A three-helix minibinder against a bacterial DUF1844 protein

The target was a bacterial protein containing a DUF1844 domain. Its site combined helical surfaces with a proline-rich loop ahead of them and a short loop between them. The binder had 85 residues. All structures and binding effects described here were predicted by computation, and none was measured in a laboratory.

Target sequence: MKKDSRPFDSAQGRPEAGDPRPKEPKLPPVDFTTFILSLASSVQVHLGLIANPATGKPEKNLELAKQTIDLLGLMEEKTKGNLTSDEGQILQHILHDLRIQFVEAKQ

Starting binder: DASKRRFSIVYLYALIVQYIENELKRAKDKDSPKHKNGIRLAKIMKKKIEDFIKDNEKNDSKEAKVEVKQAKKLLKKVKKLLKDN

In silico complex, binder last:
């Protein structure tokens, strides 16, 4: 009868390793563009344009869409003068497009 | 399935690629700012996905293998987006 206090007990005949526990995938460095794109994607989820990842279904929440767009606007204001040219252009284009999409979703 | 509930960077990348795909679909023509920005973002994401695969393809853990497999599928989708647009 096996002990159930240790998950590695049944490693006999398994790959030999100096580290028997699985390691997490190596994560990329943080960057501003990925962060902004994660928020933009969240807006499209809340607009019903991308399926909600928790439910797999499109679900509108226009209040959250507006809140997230306003957060992106706050980020643009707070980072003014401190972004690379590429970061600034990307954020500006994203905000422009999301604001239009919000207006369209209300119609 | 535990993989459906685990937060992962590849899952985040998949959401971002979906955003880019929608932006490209909504663009009126290839000269529009929306289309140019969509292509720019798709190239950025292609590089990030390629780097994730390179950084993790030799990691033998079950978690890393699942993530790399998902990243390879996502890379194919991004390459198709770039080819078609």
């Amino acid at each position: 009868m096996k002990k159930d206090s240790r998950p590695f007990d049944s490693a006999q005949g398994r790959p030999e390793a100096g580290d028997p526990r699985p390691k997490e995938p190596k994560l990329p460095p943080v960057d501003f563009t990925t962060f902004i794109l994660s928020l933009a994607s969240s807006v499209q989820v809340h607009l019903g344009l991308i399926a909600n990842p928790a439910t797999g279904k499109p679900e509108k929440n226009l209040e959250l869409a507006k809140q997230t767009i306003d957060l992106l606007g706050l980020m643009e204001e707070k980072t003014k003068g401190n972004l690379t040219s590429d970061e600034g252009q990307i954020l500006q284009h994203i905000l422009h497009d999301l604001r239009i999409q919000f207006v369209e979703a209300k119609q | 399935d535990a993989s459906k509930r685990r937060f992962s960077i590849v899952y985040l990348y998949a959401l971002i690629v979906q955003y880019i795909e929608n932006e490209l679909k909504r663009a009126k023509d290839k000269d529009s700012p929306k289309h140019k920005n969509g292509i720019r973002l798709a190239k950025i994401m292609k590089k990030k996905i390629e780097d994730f695969i390179k950084d993790n393809e030799k990691n033998d853990s079950k978690e890393a293998k699942v993530e790399v497999k998902q990243a390879k599928k996502l890379l194919k989708k991004v390459k198709k987006l770039l080819k078609d647009n």

At the start, binder helix 1 lay along target Leu37, Ser38 and Gln44, helix 2 reached target Asp86, Ile90, His93 and Asp97, and helix 3 met target Pro25. Each step mutated the running best, the most favorable binder so far, and was compared with it.

The first step changed the binder by S61V, in a loop where Ser61 touched target Lys23 and hydrogen-bonded to its backbone. The prediction was no net effect on binding. Valine kept the contact without the hydrogen bond, which apparently mattered little. The starting design stayed in place.

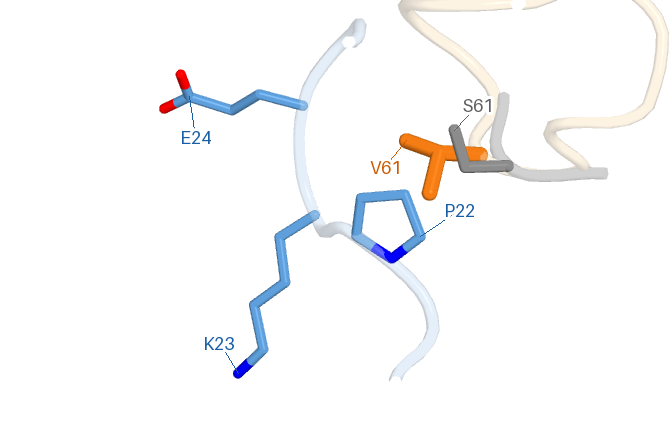
S61V is shown near target Pro22, Lys23 and Glu24, with the old side chain gray, the new one orange and target residues blue. The close-ups each come from a single predicted structure, whose polar contacts are dashed; the description keeps to bonds found in a majority of the models.

Q18E altered a helix 1 glutamine that rested against target Ile50. The binder ended up with better predicted binding, and Q18E was carried forward. Glutamate, similar in shape but negatively charged, rested on the same isoleucine, so the contacts did not explain the gain.

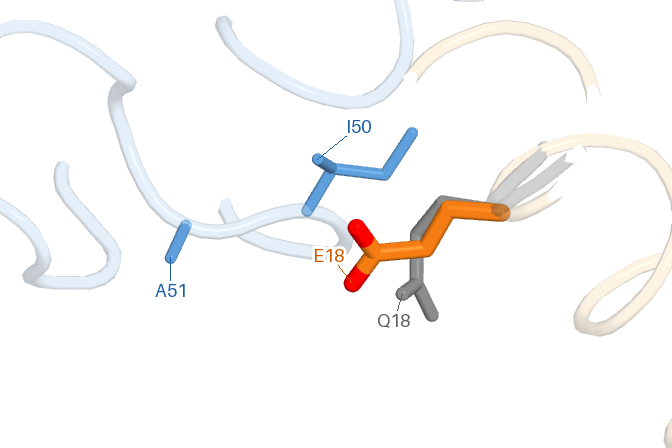
Q18E is shown with target Ile50 and Ala51.

K48Q replaced a helix 2 lysine that formed a salt bridge with target Asp31 and a hydrogen bond with Thr34. In simulations of the complex, the variant was predicted to bind less favorably than the running best. Glutamine hydrogen-bonded to both partners, which suggested that the positive charge opposite Asp31 was what had been useful. Lysine was retained.

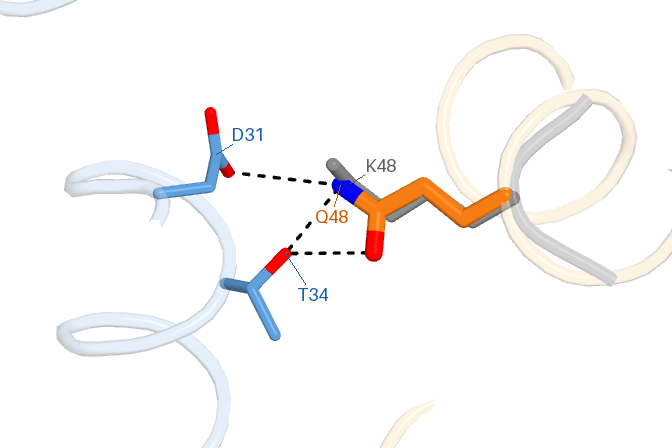
K48Q is shown with target Asp31 and Thr34.

A14K+N37V was evaluated next. Binder Ala14 had no lasting target contact, while Asn37 in helix 2 lay against target His93. This binder was predicted to bind more strongly and became the running best. Lys14 also stayed clear of the target, and Val37 took over the His93 contact. A nonpolar side chain may have suited the histidine ring, although neither mutation was tested alone.

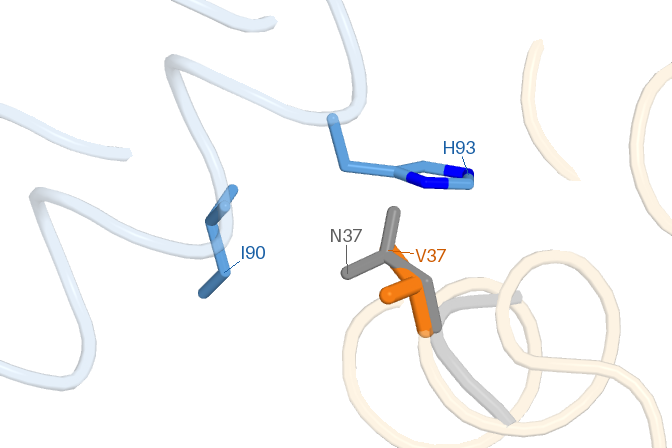
N37V is shown with target Ile90 and His93.

The binder was then changed by I9T+R40K. Ile9 in helix 1 touched target Leu27 and Pro28, and Arg40 in helix 2 touched target Ile90 and paired with Asp86. Computed binding showed no net change, and the pair was set aside. Threonine kept only Pro28, and binder Phe7 also left Leu27. Lysine preserved the salt bridge and the Ile90 contact, so either positive residue seemed adequate there.

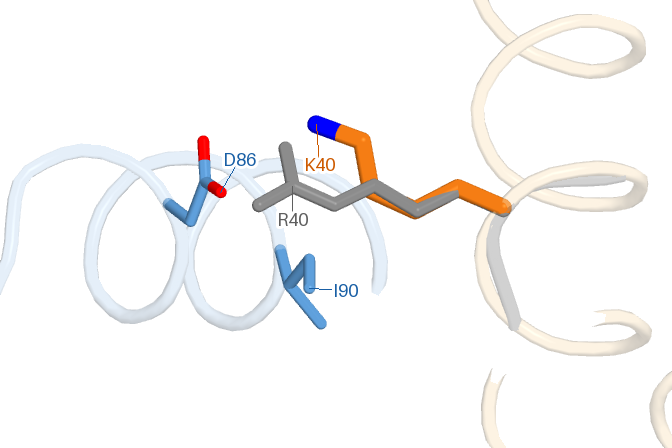
R40K is shown with target Asp86 and Ile90.

L12F+V37A concerned binder Leu12, which sat against target Ser38 from helix 1, and Val37, on target His93. The binder ended up with far worse predicted binding, and both mutations were dropped. Phe12 found no stable contact, and Ala37 only grazed His93. The ring may have fitted poorly and the alanine may have been too short, but their shares could not be separated.

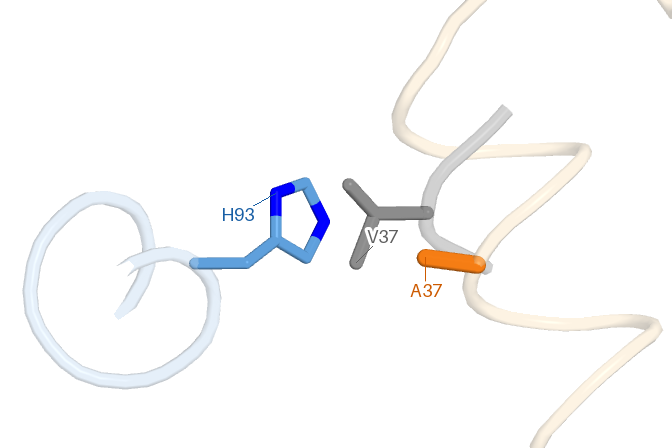
V37A is shown with target His93.

L12M placed methionine at the same helix 1 position facing target Ser38. The simulated variant was predicted to bind about as favorably as the running best, which was kept. Methionine held the Ser38 contact, while binder Asp55 reached target Lys26 and binder Phe7 left target Leu27. A flexible chain near leucine's size seemed to be accommodated.

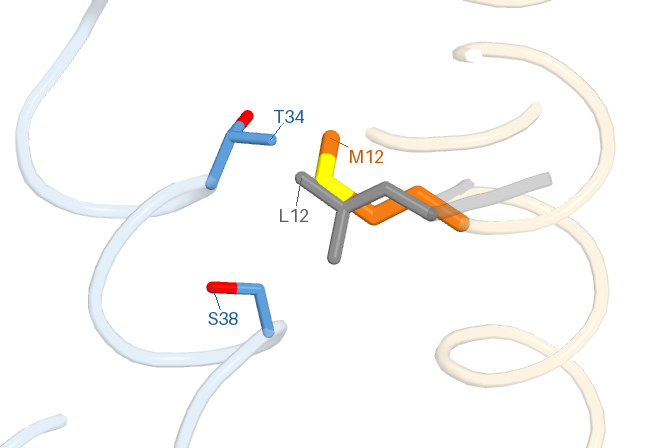
L12M is shown with target Thr34 and Ser38.

The next step evaluated Y11F+E23I, both in helix 1. Tyr11 lay on target Pro53, and Glu23 hydrogen-bonded to target Gln44 and Gln101 while sitting near the like charge of Asp97. Predicted binding was weaker, and the pair was not adopted. Phe11 still lay on Pro53, but Ile23 made neither hydrogen bond and merely brushed Asp97. That loss was the likelier cause, and a new salt bridge from binder Arg26 to target Asp97 did not make up the difference.

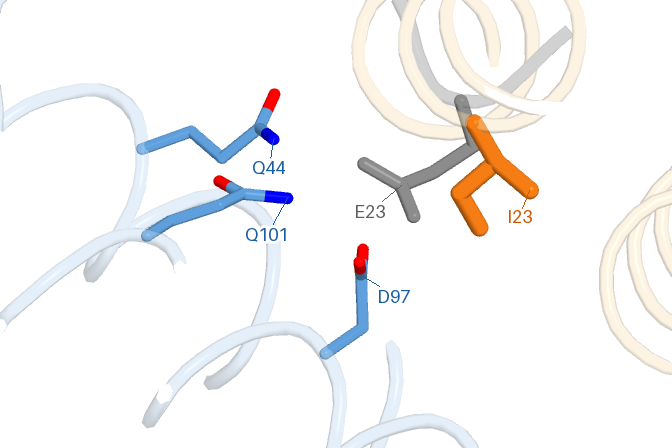
E23I is shown with target Gln44, Asp97 and Gln101.

Helix 2 was changed by K34R+V37I+M45L. Lys34 formed a salt bridge with target Asp97, Val37 touched target His93, and Met45 only skimmed target Leu37. No net effect on binding was predicted, and the running best stood. Arg34 kept the salt bridge and also reached His93, while Ile37 and Leu45 repeated the old contacts. These conservative exchanges apparently preserved the existing chemistry.

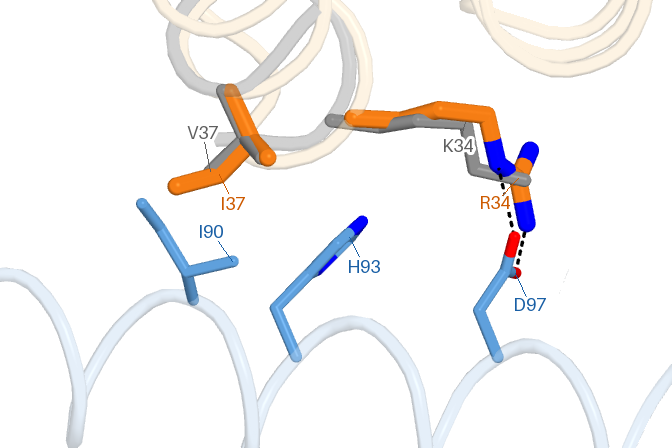
K34R and V37I are shown with target Ile90, His93 and Asp97.

E63R reversed the charge of a helix 3 residue at the fringe of target Lys23 and Pro25. The binder ended up with about the same modelled binding as before, and the mutation was left behind. Arginine paired with target Glu24 and rested on Pro25, which binder Ala64 no longer touched. A salt bridge to a probably mobile loop may have been worth little.

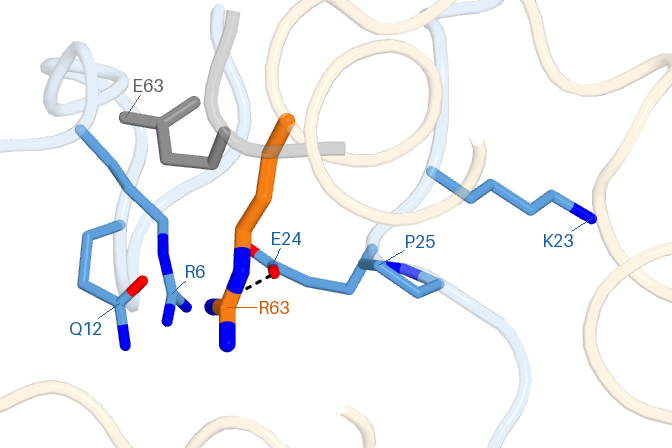
E63R is shown with target Arg6, Gln12, Lys23, Glu24 and Pro25.

E23I was then made alone, at the binder glutamate that bridged target Gln44 and Gln101. In simulations the variant was predicted to bind less favorably, so Glu23 stayed. Isoleucine again lost the hydrogen bonds and scarcely reached target Asp97. In this binder, those bonds seemed to outweigh any repulsion between the two acids.

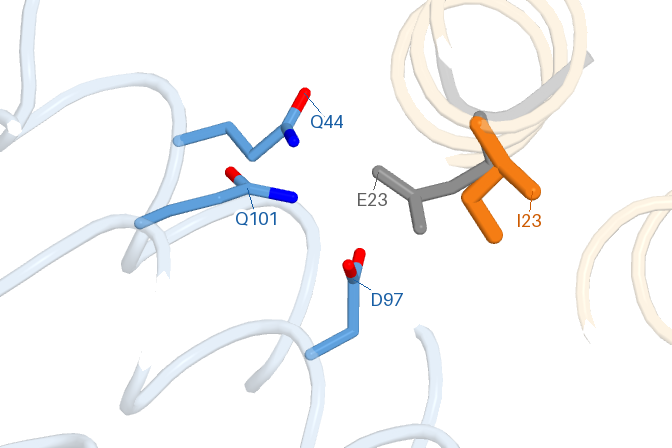
E23I is shown with target Gln44, Asp97 and Gln101.

A27H+K34M was evaluated at a binder loop alanine with no regular target contact and at the lysine paired with target Asp97. This binder was computed to bind more strongly and became the running best. His27 touched and hydrogen-bonded to Asp97, Met34 lay across target His93 and Asp97, and binder Arg26 gained a salt bridge to Asp97. The pair plausibly worked by giving the aspartate new polar partners while adding nonpolar cover beside it.

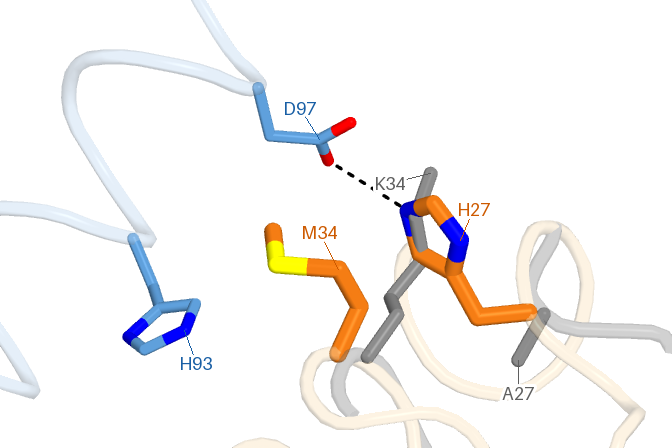
K34M and A27H are shown with target His93 and Asp97.

The binder was changed by Y11I, exchanging the ring that lay on target Pro53 for a branched side chain. The model indicated no net effect on binding, and tyrosine stayed for the time being. Isoleucine made no consistent target contact, so the ring on Pro53 appeared dispensable.

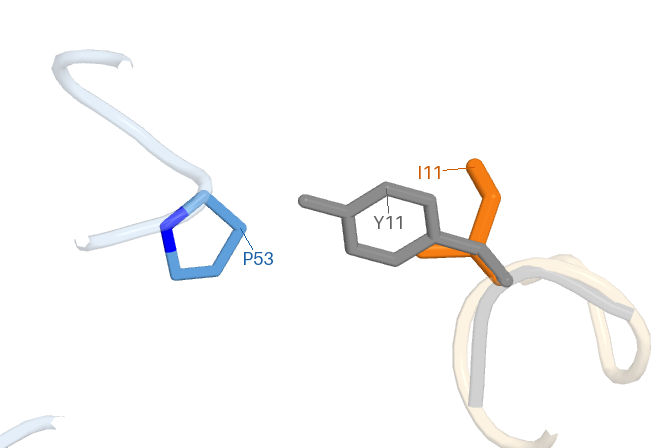
Y11I is shown with target Pro53.

E18N+N56H involved binder Glu18, on target Ile50, and Asn56 in helix 2, which touched target Pro25 and Lys26 and hydrogen-bonded to the Lys26 backbone. The binder ended up with worse predicted binding, and neither mutation was kept. Asn18 only brushed target Ile50, Ala51 and Pro53, and His56 retained just Pro25. Among other shifts, binder Asn22 lost its hydrogen bond to the target Leu49 backbone. A looser hold on either loop could have been responsible.

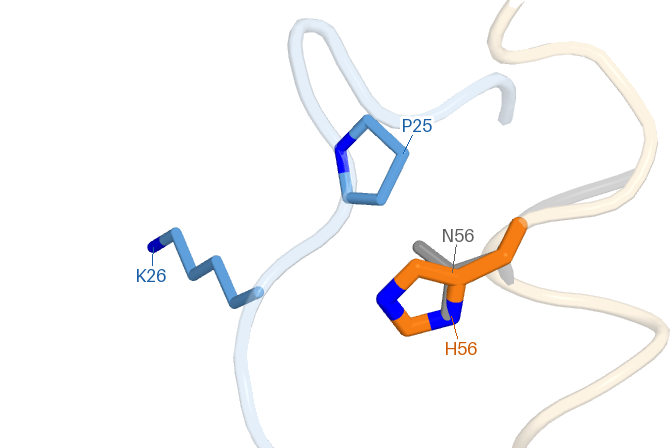
N56H is shown with target Pro25 and Lys26, the old binder laid onto the new pose.

E23R+L41F replaced the binder glutamate bonded to target Gln44 and Gln101, along with a helix 2 leucine seated on target Leu37 and Ile90. The variant was computed to bind less favorably and was discarded. Arg23 formed a salt bridge with target Asp97 but gave up both glutamines. Phe41 kept the leucine's partners and added target Ile94, which binder Tyr19 lost. The missing hydrogen bonds or crowding by the ring may have been the cost.

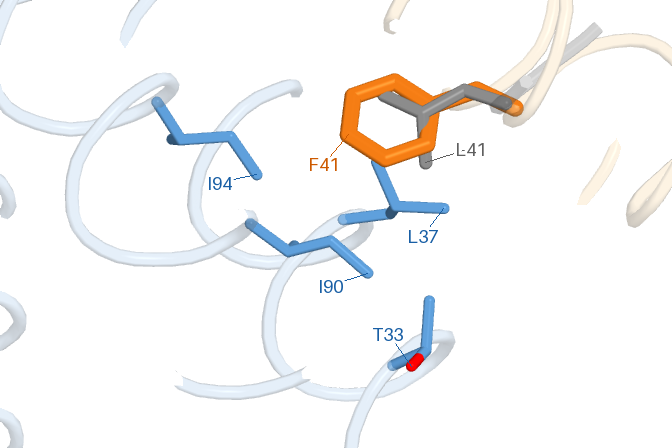
L41F is shown with target Thr33, Leu37, Ile90 and Ile94.

R6A+Y11I+E67L was evaluated next. Arg6 in helix 1 had no settled target contact, Tyr11 lay on target Pro53, and Glu67 in helix 3 touched target Pro25. Predicted binding was stronger, and all three were carried forward. Ala6 and Leu67 both met Pro25, while Ile11 hardly reached Pro53. Contacts along the proline-rich loop shifted, with binder Arg5 gaining target Leu27 and binder Phe52 moving from Pro25 to Pro28. Since Y11I alone had been neutral, nonpolar surroundings for Pro25 were the likeliest explanation.

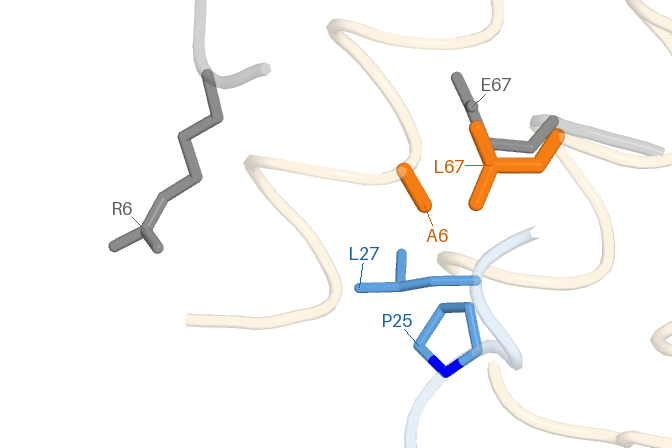
R6A and E67L are shown with target Pro25 and Leu27, the old binder laid onto the new pose.

The binder was changed by L41R+L67F, at the leucine on target Leu37 and Ile90 and the leucine on target Pro25. A large impairment of binding was predicted, and both leucines stayed. Phe67 still touched Pro25. Arg41 kept Ile90, reached target Thr33 and paired with Asp86, but left Leu37, while binder Val37 lost target His93 and binder His27 lost its packing against target Asp97. A charge in this hydrophobic patch probably unsettled helix 2, though the phenylalanine may have contributed.

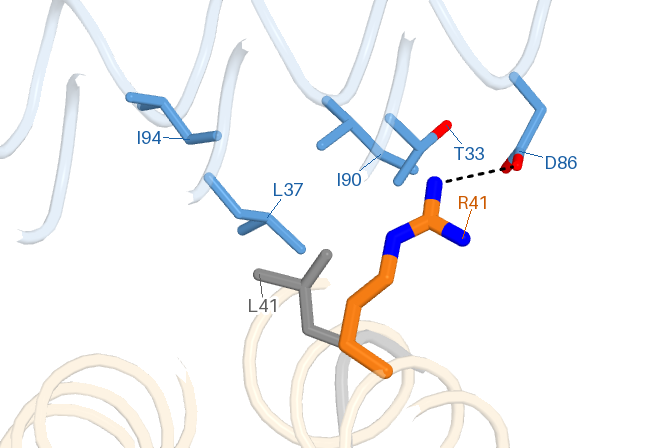
L41R is shown with target Thr33, Leu37, Asp86, Ile90 and Ile94.

A2N+E23I combined a mutation at binder Ala2, which touched target Glu24, with replacement of the glutamate bonded to target Gln44 and Gln101. The binder was predicted to bind about as well as before, and the running best was unchanged. Ile23 had no stable contact, whereas Asn2 touched target Glu24, Pro25 and Leu27 and formed backbone-mediated hydrogen bonds with Glu24 and Pro25. These gains may have offset the loss at position 23, or Glu23 may have mattered less in this later binder.

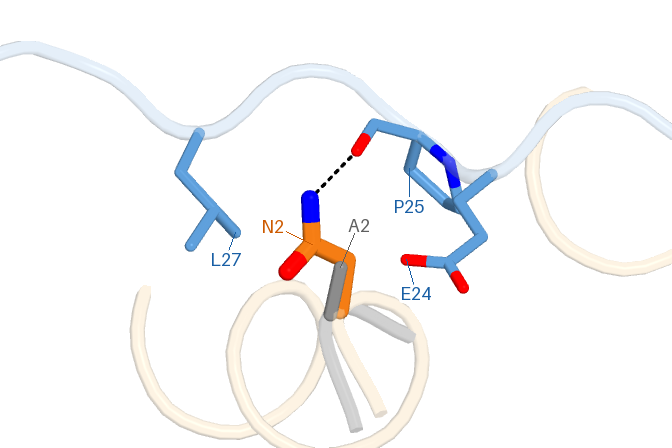
A2N is shown with target Glu24, Pro25 and Leu27.

The best design overall carried R6A+Y11I+A14K+Q18E+A27H+K34M+N37V+E67L. It was predicted to bind far better than the starting design, with a confidently modelled interface.

Final binder: DASKRAFSIVILYKLIVEYIENELKRHKDKDSPMHKVGIRLAKIMKKKIEDFIKDNEKNDSKEAKVLVKQAKKLLKKVKKLLKDN

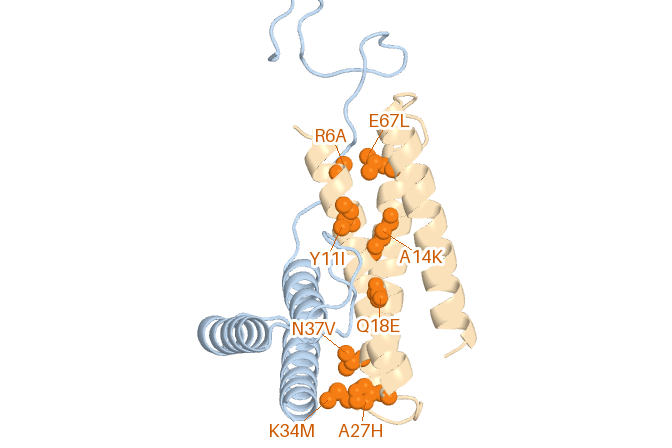
The whole final complex is shown with the target pale blue, the binder pale orange and the side chains that differ from the start as orange spheres.

Taken together, the predictions favored medium-sized nonpolar side chains at the center of the interface: binder Leu41 on target Leu37 and Ile90, leucine or methionine at position 12 on target Ser38, and valine or isoleucine at position 37 on target His93. Binder Ile16 and Tyr19, never varied, also covered target Leu37. At the proline-rich loop, the favored design set Ala6 and Leu67 against target Pro25.

Around this core, the predictions favored specific polar partners: binder Lys48 for target Asp31, a positive residue at position 40 for target Asp86, and Glu23 for target Gln44 and Gln101. Target Asp97 was best served by binder His27 and Arg26 with Met34 alongside. Glu18 was preferred beside target Ile50 for unexplained reasons, and Asn56 held the target Lys26 backbone. Binder positions 11, 61 and 63 were tolerant.

The predictions argued against neutralizing position 48 or giving up the Glu23 hydrogen bonds without compensation. On the evidence of paired mutations only, they also disfavored a ring at position 12, alanine at 37, histidine at 56, and arginine or phenylalanine at 41. A new salt bridge alone was no assurance of better predicted binding.